The target was a DNA-binding response regulator from Methyloversatilis, or possibly one domain of it: MEKGAHRTRRPLLLVIEPDFMVRRTIALVARDLDIADVHETSGSDAAASLLATASYDGVLVCIDDRGYALIEQLRSGRTLCSARTPLAVTMSSCGVEDVQRLRDLGIDHVLLRPFKVKAVLQALQMLSRARVDNAV

The starting binder was a nanobody of 120 residues: EVQLAESGGGLVEPGGSLRLSCAASGRIFSLLFMGWGRQAPGKQRELVATITSDGSTSYVDSVKGRFTISRDNAKNTVYLQMNSLKPEDTAVYYCNAVFLTVGNRLIDSWGQGTQVTVSS

Computed backbone of the complex, before any changes:
Amino acid sequence: MEKGAHRTRRPLLLVIEPDFMVRRTIALVARDLDIADVHETSGSDAAASLLATASYDGVLVCIDDRGYALIEQLRSGRTLCSARTPLAVTMSSCGVEDVQRLRDLGIDHVLLRPFKVKAVLQALQMLSRARVDNAV
Amino acid sequence: EVQLAESGGGLVEPGGSLRLSCAASGRIFSLLFMGWGRQAPGKQRELVATITSDGSTSYVDSVKGRFTISRDNAKNTVYLQMNSLKPEDTAVYYCNAVFLTVGNRLIDSWGQGTQVTVSS
Repeated sequence: MEKGAHRTRRPLLLVIEPDFMVRRTIALVARDLDIADVHETSGSDAAASLLATASYDGVLVCIDDRGYALIEQLRSGRTLCSARTPLAVTMSSCGVEDVQRLRDLGIDHVLLRPFKVKAVLQALQMLSRARVDNAV
Repeated sequence: EVQLAESGGGLVEPGGSLRLSCAASGRIFSLLFMGWGRQAPGKQRELVATITSDGSTSYVDSVKGRFTISRDNAKNTVYLQMNSLKPEDTAVYYCNAVFLTVGNRLIDSWGQGTQVTVSS
């Protein structure tokens, strides 16, 4: 009599990663560990199409594949996602100009290549916690 | 936590030289670069010299050939040697360090600044 069956709604994340093996590994690990539901795509153009039709609790953006333009779209409120949607980025290098752009776009979670799968998982967990209601 | 402390500023005549020092304390886990920025009255702060963790340097055009950034790992200190100073170099100079935390957070840390005044 105490409680019915309840199901915690899992976060929905978008993972944008051009490397097929890395992208598939990230998505499978996220699902196997029950961290989040993951939509995956290989590039920012395909991601823009998904963002026009779905809202995500967090996005992992690849800067190397036109990621800055996508983040600007997200931050400007021109998608179904909140302009404050949690974001993390992957990138091959991060120089002086990148630091300024990331600051202006409100991004402070950065994974430099080559990155370990564990570091990506930690980023996914952070993206998921920003949305997840805390009963604790 | 990284703390940055600048010294070496002062008043100098045009054509003179100054050497700025920045002592870094605390733990820098994954350094991307260090540098010196400056802010003149009424202007935005601009980076003028950078040095990467592997020692590569870069300068803005207005200071190339006059300023030299260097690092002394034994003293955990970064320097800016400023030669052939011009009145246009008058500014507050800030030490900068950019690094990633263990949790992959980008930190852009700045010191308190030291005044450099070049007056005729």

The site combined a target helix carrying Val96, Val99 and Arg103 with a strand running through His109, Val110 and Leu112. The binder's CDR3 lay along the strand and reached the helix, while its Phe33, Leu47 and Thr50 gathered around target Val96. Residues are numbered sequentially along each chain, not by an antibody scheme. All structures and outcomes were computed, and none was checked by experiment. Each variant was made from the best design so far, called the parent, and compared with it.

The first variant combined Val98Phe and Asp108Glu in CDR3. Binder Val98 had rested against target Val99, and binder Asp108 had formed a salt bridge with target Arg103. The pair was computed to be strongly unfavorable and was dropped. No reliable pose emerged. Both replacements lengthened a side chain facing the helix, so crowding was plausible, but either could have been responsible.

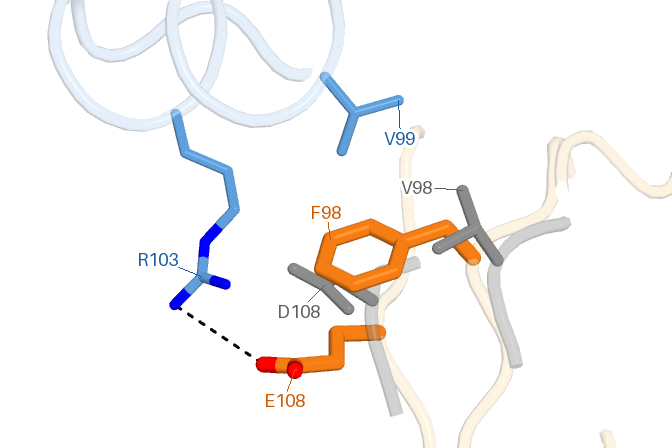
Val98Phe and Asp108Glu beside target Val99 and Arg103, with old side chains in gray, new ones in orange and target residues in blue. Here and below, any dashes link polar atoms that lie close in one sampled model; the text goes by what most predictions agree on, which may be fewer bonds.

Arg105Asp reversed the charge of a CDR3 residue that had paired with target Asp108 and lain against target His109. By the model, this variant was far less likely to bind, and the parent stayed. It could not be placed with confidence. A short, acidic side chain probably lacked the reach to cover His109 and would have repelled the target's aspartate.

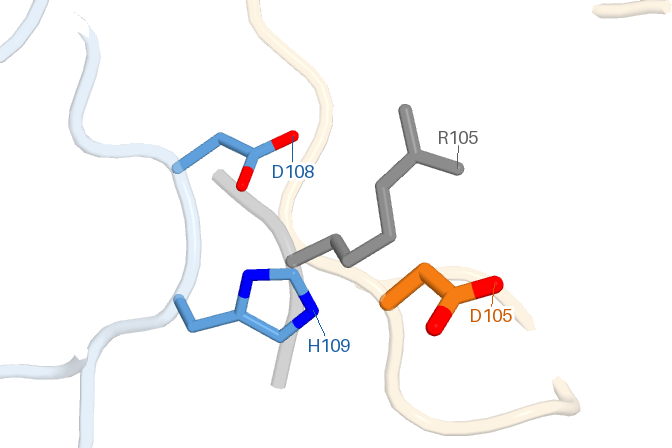
Arg105Asp overlaid on the parent's pose, with target Asp108 and His109.

Val102Leu enlarged a CDR3 residue that had no consistent contact with the target. The predicted outcome was essentially unchanged, and the replacement was not kept. The leucine only grazed target Gln122, apparently burying too little surface to matter.

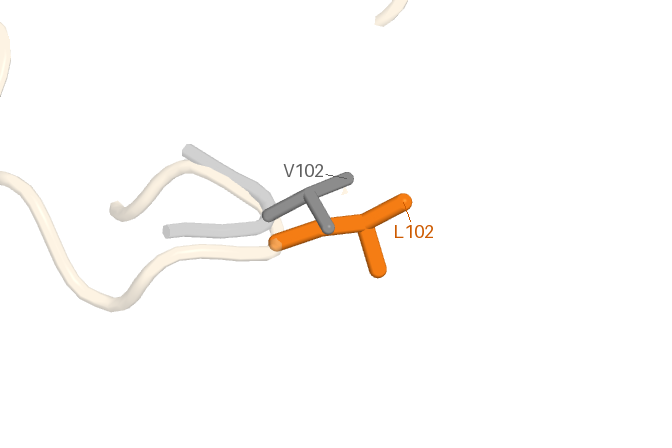
Val102Leu, with no target residue near enough to be drawn.

Asn104Leu and Ile107Val were made together in CDR3. Binder Asn104 had formed a main-chain hydrogen bond with target Val110, whereas Ile107 had no stable partner. The combination was computed to be highly unfavorable and was discarded. The model found no convincing pose. Leucine may have disturbed the loop shape behind that hydrogen bond, though a cost from shortening Ile107 could not be excluded.

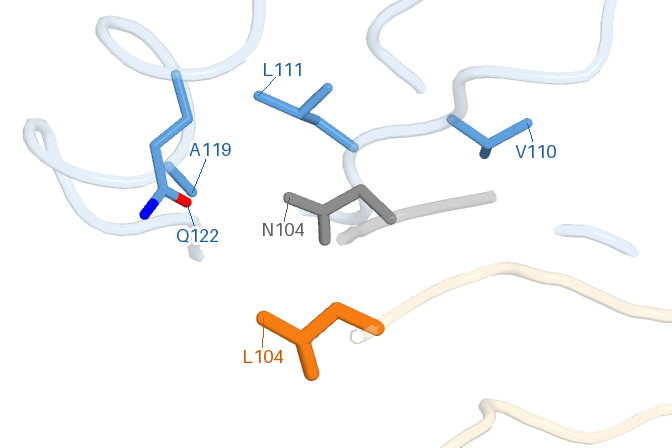
Asn104Leu overlaid on the parent's pose, with target Val110, Leu111, Ala119 and Gln122.

Asn104Arg changed only the residue whose backbone had bonded to target Val110. This left the binder much less likely to bind, by the model, and the parent was retained. Again the pose was undetermined. Since arginine still offers backbone hydrogen bonding, the likelier problem was its bulk, its charge or its effect on the turn of the loop.

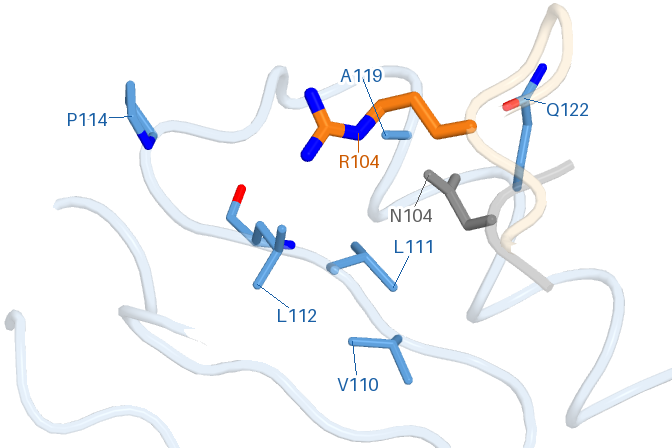
Asn104Arg overlaid on the parent's pose, with target residues including Val110, Leu111 and Leu112.

Leu100Met was paired with Asn104Gly. Binder Leu100 had leaned on target Leu112, and Asn104 had supplied the backbone bond to target Val110. The pair was computed to be favorable, and this variant became the parent.

The binder settled into a shifted pose. Met100 still met target Leu112, while three main-chain hydrogen bonds joined binder Gly103 to target Lys116, Gly104 to Leu112, and Leu106 to Val110. Binder Asn96 also gained a hydrogen bond to target Arg103. In exchange, binder Leu106 gave up its contact with target Val99 and its backbone bond to target Asp108, and binder Phe33 left target Gly95. Glycine's conformational freedom and methionine's flexibility may have let CDR3 line up better with the strand, but this variant could not divide the credit.

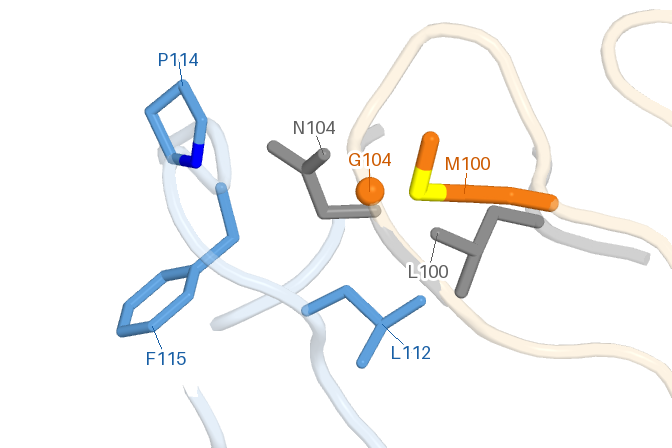
Asn104Gly and Leu100Met with target Leu112, Pro114 and Phe115, the old binder overlaid on the new pose.

Val98Tyr came with Arg105Leu. In the new parent, binder Val98 touched target Val99, and Arg105 stretched across target His109 and Leu111. The model rated the variant far less likely to bind, so neither replacement was kept. No dependable pose was obtained. Tyrosine may have been too large beside the helix, and leucine lacked arginine's length and charge; their effects were not separated.

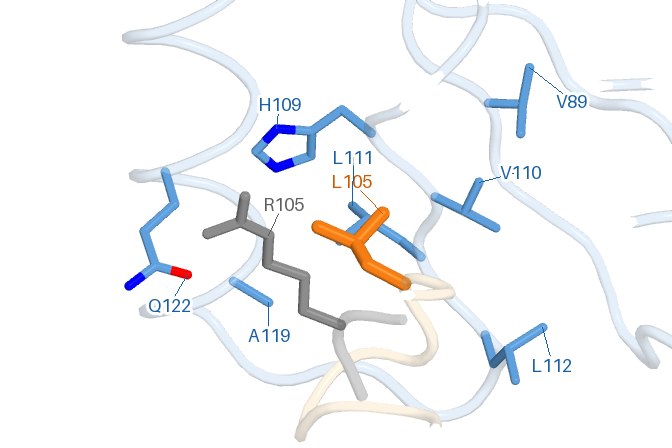
Arg105Leu overlaid on the parent's pose, with target residues including His109, Val110 and Leu111.

Leu32Ile in CDR1 was combined with Val102Leu. Binder Leu32 had sat against target Cys94, while Val102 only brushed target Lys116. Together they made the design more likely to bind, by the model, and both were carried forward. Ile32 made light contact with target Cys94 and Leu112, Leu102 still only brushed Lys116, and binder Thr50 regained its hold on target Val96. These small changes did not clearly explain the gain. Val102Leu had been neutral alone, but in a different pose, so the credit could not safely go to Ile32.

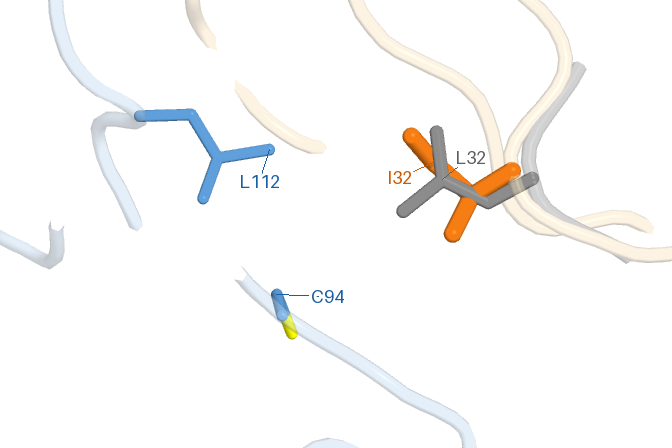
Leu32Ile with target Cys94 and Leu112.

Gly103Ala and Gly104Glu added side chains to the two binder glycines, whose backbones had bonded to target Lys116 and Leu112, respectively. The result was computed to be very unfavorable, and the glycines stayed. Both hydrogen bonds disappeared. Ala103 just reached target Ala119, and Glu104 skimmed target Val110, Leu111, Leu112, Pro114 and Lys116. The side chains probably held the loop away from the target or altered its turn, trading well-aligned bonds for glancing contacts.

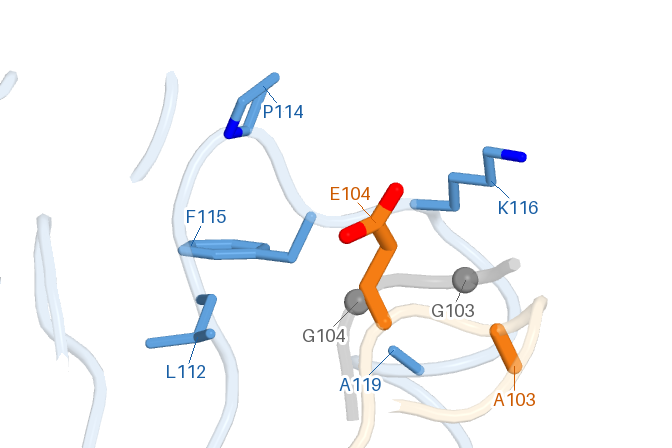
Gly104Glu and Gly103Ala with target Leu112, Pro114, Phe115, Lys116 and Ala119.

Thr50Val altered the CDR2 residue resting on target Val96. This replacement was computed to be favorable and entered the parent. Val50 kept the same partner. Valine has nearly the shape of threonine, with a methyl in place of the hydroxyl, so it probably matched the nonpolar neighbor better without needing more room.

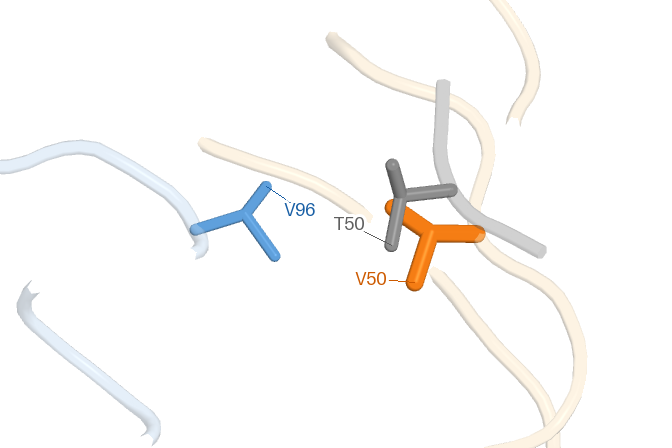
Thr50Val with target Val96.

Asn96Glu and Val98Ile changed two CDR3 residues facing the helix. Binder Asn96 had hydrogen-bonded to target Arg103, and Val98 had contacted target Val99. By the model, the variant was much less likely to bind, and it was set aside. Its placement was too uncertain to show contacts. Although glutamate could in principle pair with arginine, both replacements added bulk, and one or both may have exceeded the space available.

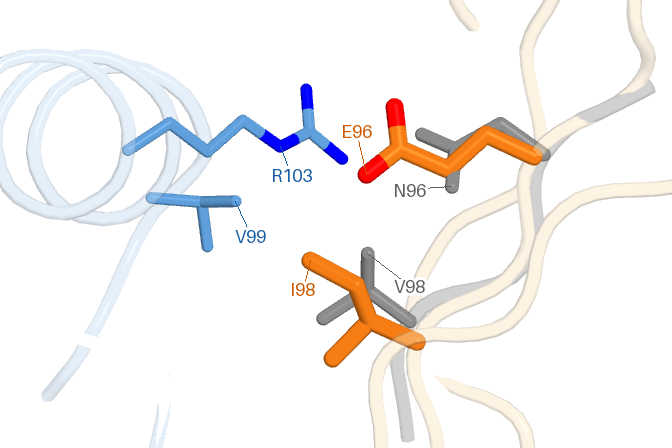
Val98Ile and Asn96Glu overlaid on the parent's pose, with target Val99 and Arg103.

Ser30Asp in CDR1 was joined with Met100Leu, a return to the starting residue. Binder Ser30 had no regular target contact, and Met100 lay against target Leu112. The pair was computed to be unfavorable and was not adopted.

Asp30 formed a salt bridge with target Lys116, and Leu100 touched target Val110 and Leu112. The pose shifted, bringing binder Ile32 against target Cys94 and Val99 and binder Leu102 against target Lys118. However, the hydrogen bonds from binder Asn96 to target Arg103 and from binder Gly103 to target Lys116 were lost, as was the contact of binder Leu47 with target Gln100. The new contacts apparently did not repay those losses.

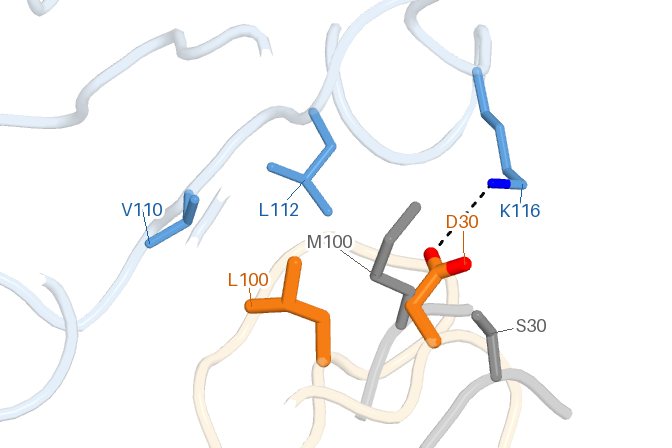
Met100Leu and Ser30Asp with target Val110, Leu112 and Lys116.

Asp108His replaced the binder's acidic partner for target Arg103. The computed effect was strongly unfavorable, and the aspartate was kept. No trustworthy pose remained. Histidine is bulkier and mostly neutral, so it presumably could not stand in for the salt bridge.

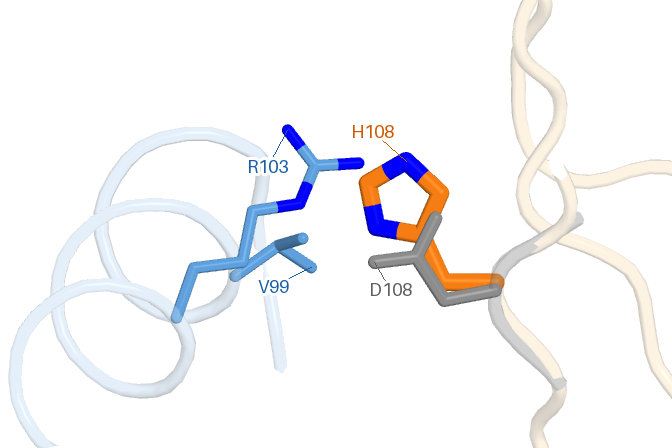
Asp108His overlaid on the parent's pose, with target Val99 and Arg103.

Ser30Asp was then made alone, at a binder position that had no lasting contact with the target. The variant was about as likely to bind as the parent, by the model, and was not taken up. Asp30 found no steady partner either, suggesting that its earlier salt bridge to target Lys116 had depended on the shifted pose.

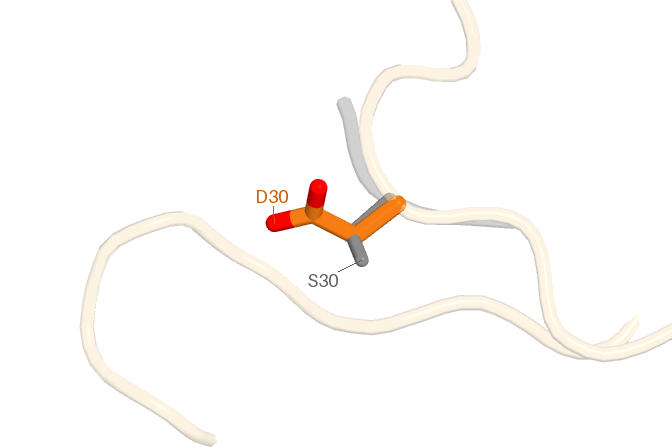
Ser30Asp, with no target residue close enough to be shown.

Met100Leu was also made alone, changing the binder residue that met target Leu112. It was computed to be highly unfavorable, so methionine stayed. Leu100 touched target Val110 and Leu112, and the pose shifted again. Binder Ile32 gained contact with target Cys94, Leu102 with Lys118, and the Gly103 backbone bonded to His109. The same three interactions with target Gln100, Arg103 and Lys116 were lost, which tied those losses to the leucine. Its branched side chain probably could not fit as methionine did without displacing the binder, and Asp30's salt bridge may have softened the penalty in the double replacement.

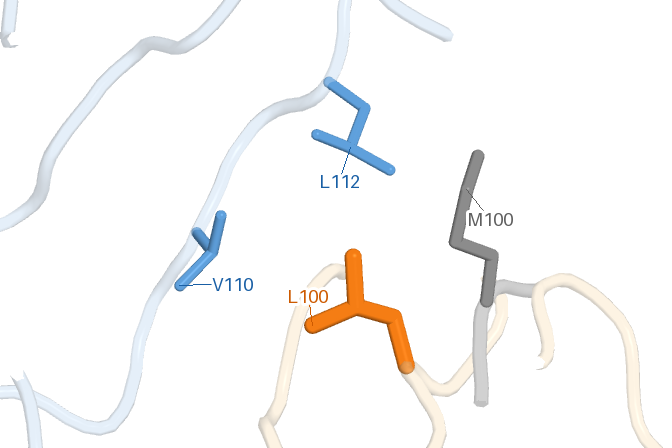
Met100Leu with target Val110 and Leu112.

Asp108Met put an uncharged, flexible side chain where the binder had formed its salt bridge to target Arg103. The model made this variant far less likely to bind, and the parent stood. It yielded no credible pose. Together with the histidine result, this suggested that the position needed a small, negatively charged residue.

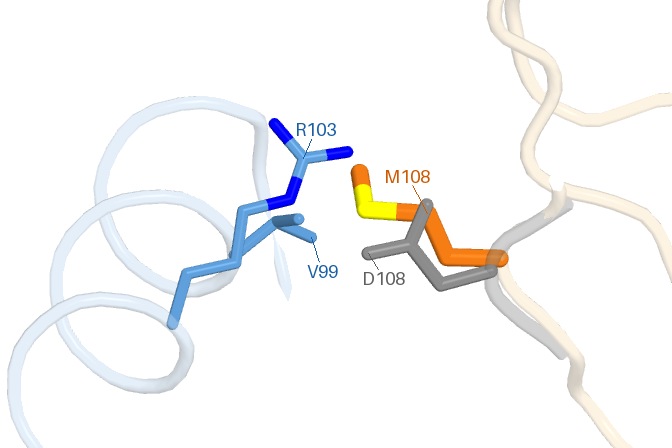
Asp108Met overlaid on the parent's pose, with target Val99 and Arg103.

Asn96Trp and Met100Phe introduced two aromatic rings. Binder Asn96 had bonded to target Arg103, and Met100 had nestled against target Leu112. This pair was computed to be very unfavorable and was rejected. The model could not settle on a pose. Either rigid ring may have been too large, and tryptophan also removed the amide at position 96.

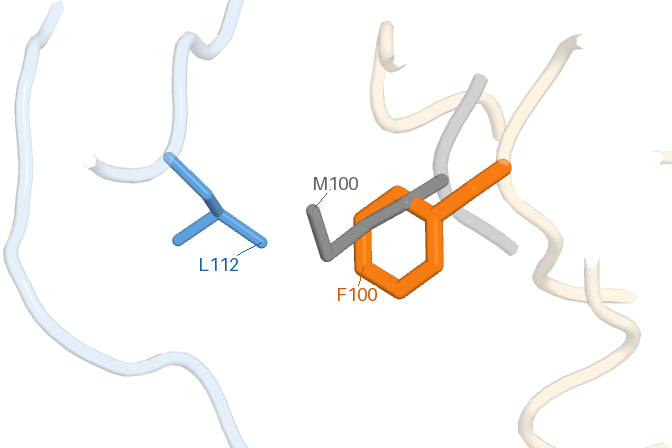
Met100Phe overlaid on the parent's pose, with target Leu112.

The best design overall carried Leu32Ile, Thr50Val, Leu100Met, Val102Leu and Asn104Gly. It was far more likely to bind than the starting nanobody, by the model, although its predicted interface was only moderately confident. Its sequence was: EVQLAESGGGLVEPGGSLRLSCAASGRIFSLIFMGWGRQAPGKQRELVAVITSDGSTSYVDSVKGRFTISRDNAKNTVYLQMNSLKPEDTAVYYCNAVFMTLGGRLIDSWGQGTQVTVSS

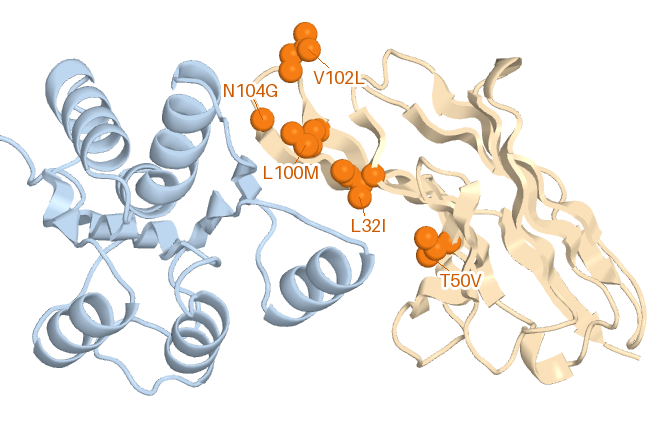
The final complex, with the target in pale blue, the binder in pale orange and the side chains that differ from the start as orange spheres.

Against the target's helix, the predictions favored compact, closely matched side chains. Binder Phe33, Val50 and Val98 covered target Val96 and Val99, with valine preferred to threonine at position 50, and binder Leu47 met target Gln100. Target Arg103 was held by a salt bridge from binder Asp108, a hydrogen bond from Asn96 and contact with Trp110.

Along the strand and the loop after it, the predictions favored a CDR3 that could bring its backbone close. Binder Gly103, Gly104 and Leu106 bonded to the main chain of target Lys116, Leu112 and Val110. Unbranched Met100 suited target Leu112, Leu106 added nonpolar contact with target Cys94, Val110 and Leu112, and the long Arg105 covered target His109 and Leu111. Single replacements at binder positions 30 and 102 made little computed difference.

The predictions argued against removing the charge at binder position 108, reversing it at 105, placing a large side chain at 104, or restoring leucine at 100 in the final pose. Every variant that enlarged binder position 96 or 98 was also computed to be strongly unfavorable, though each carried a second replacement, so that caution was less certain.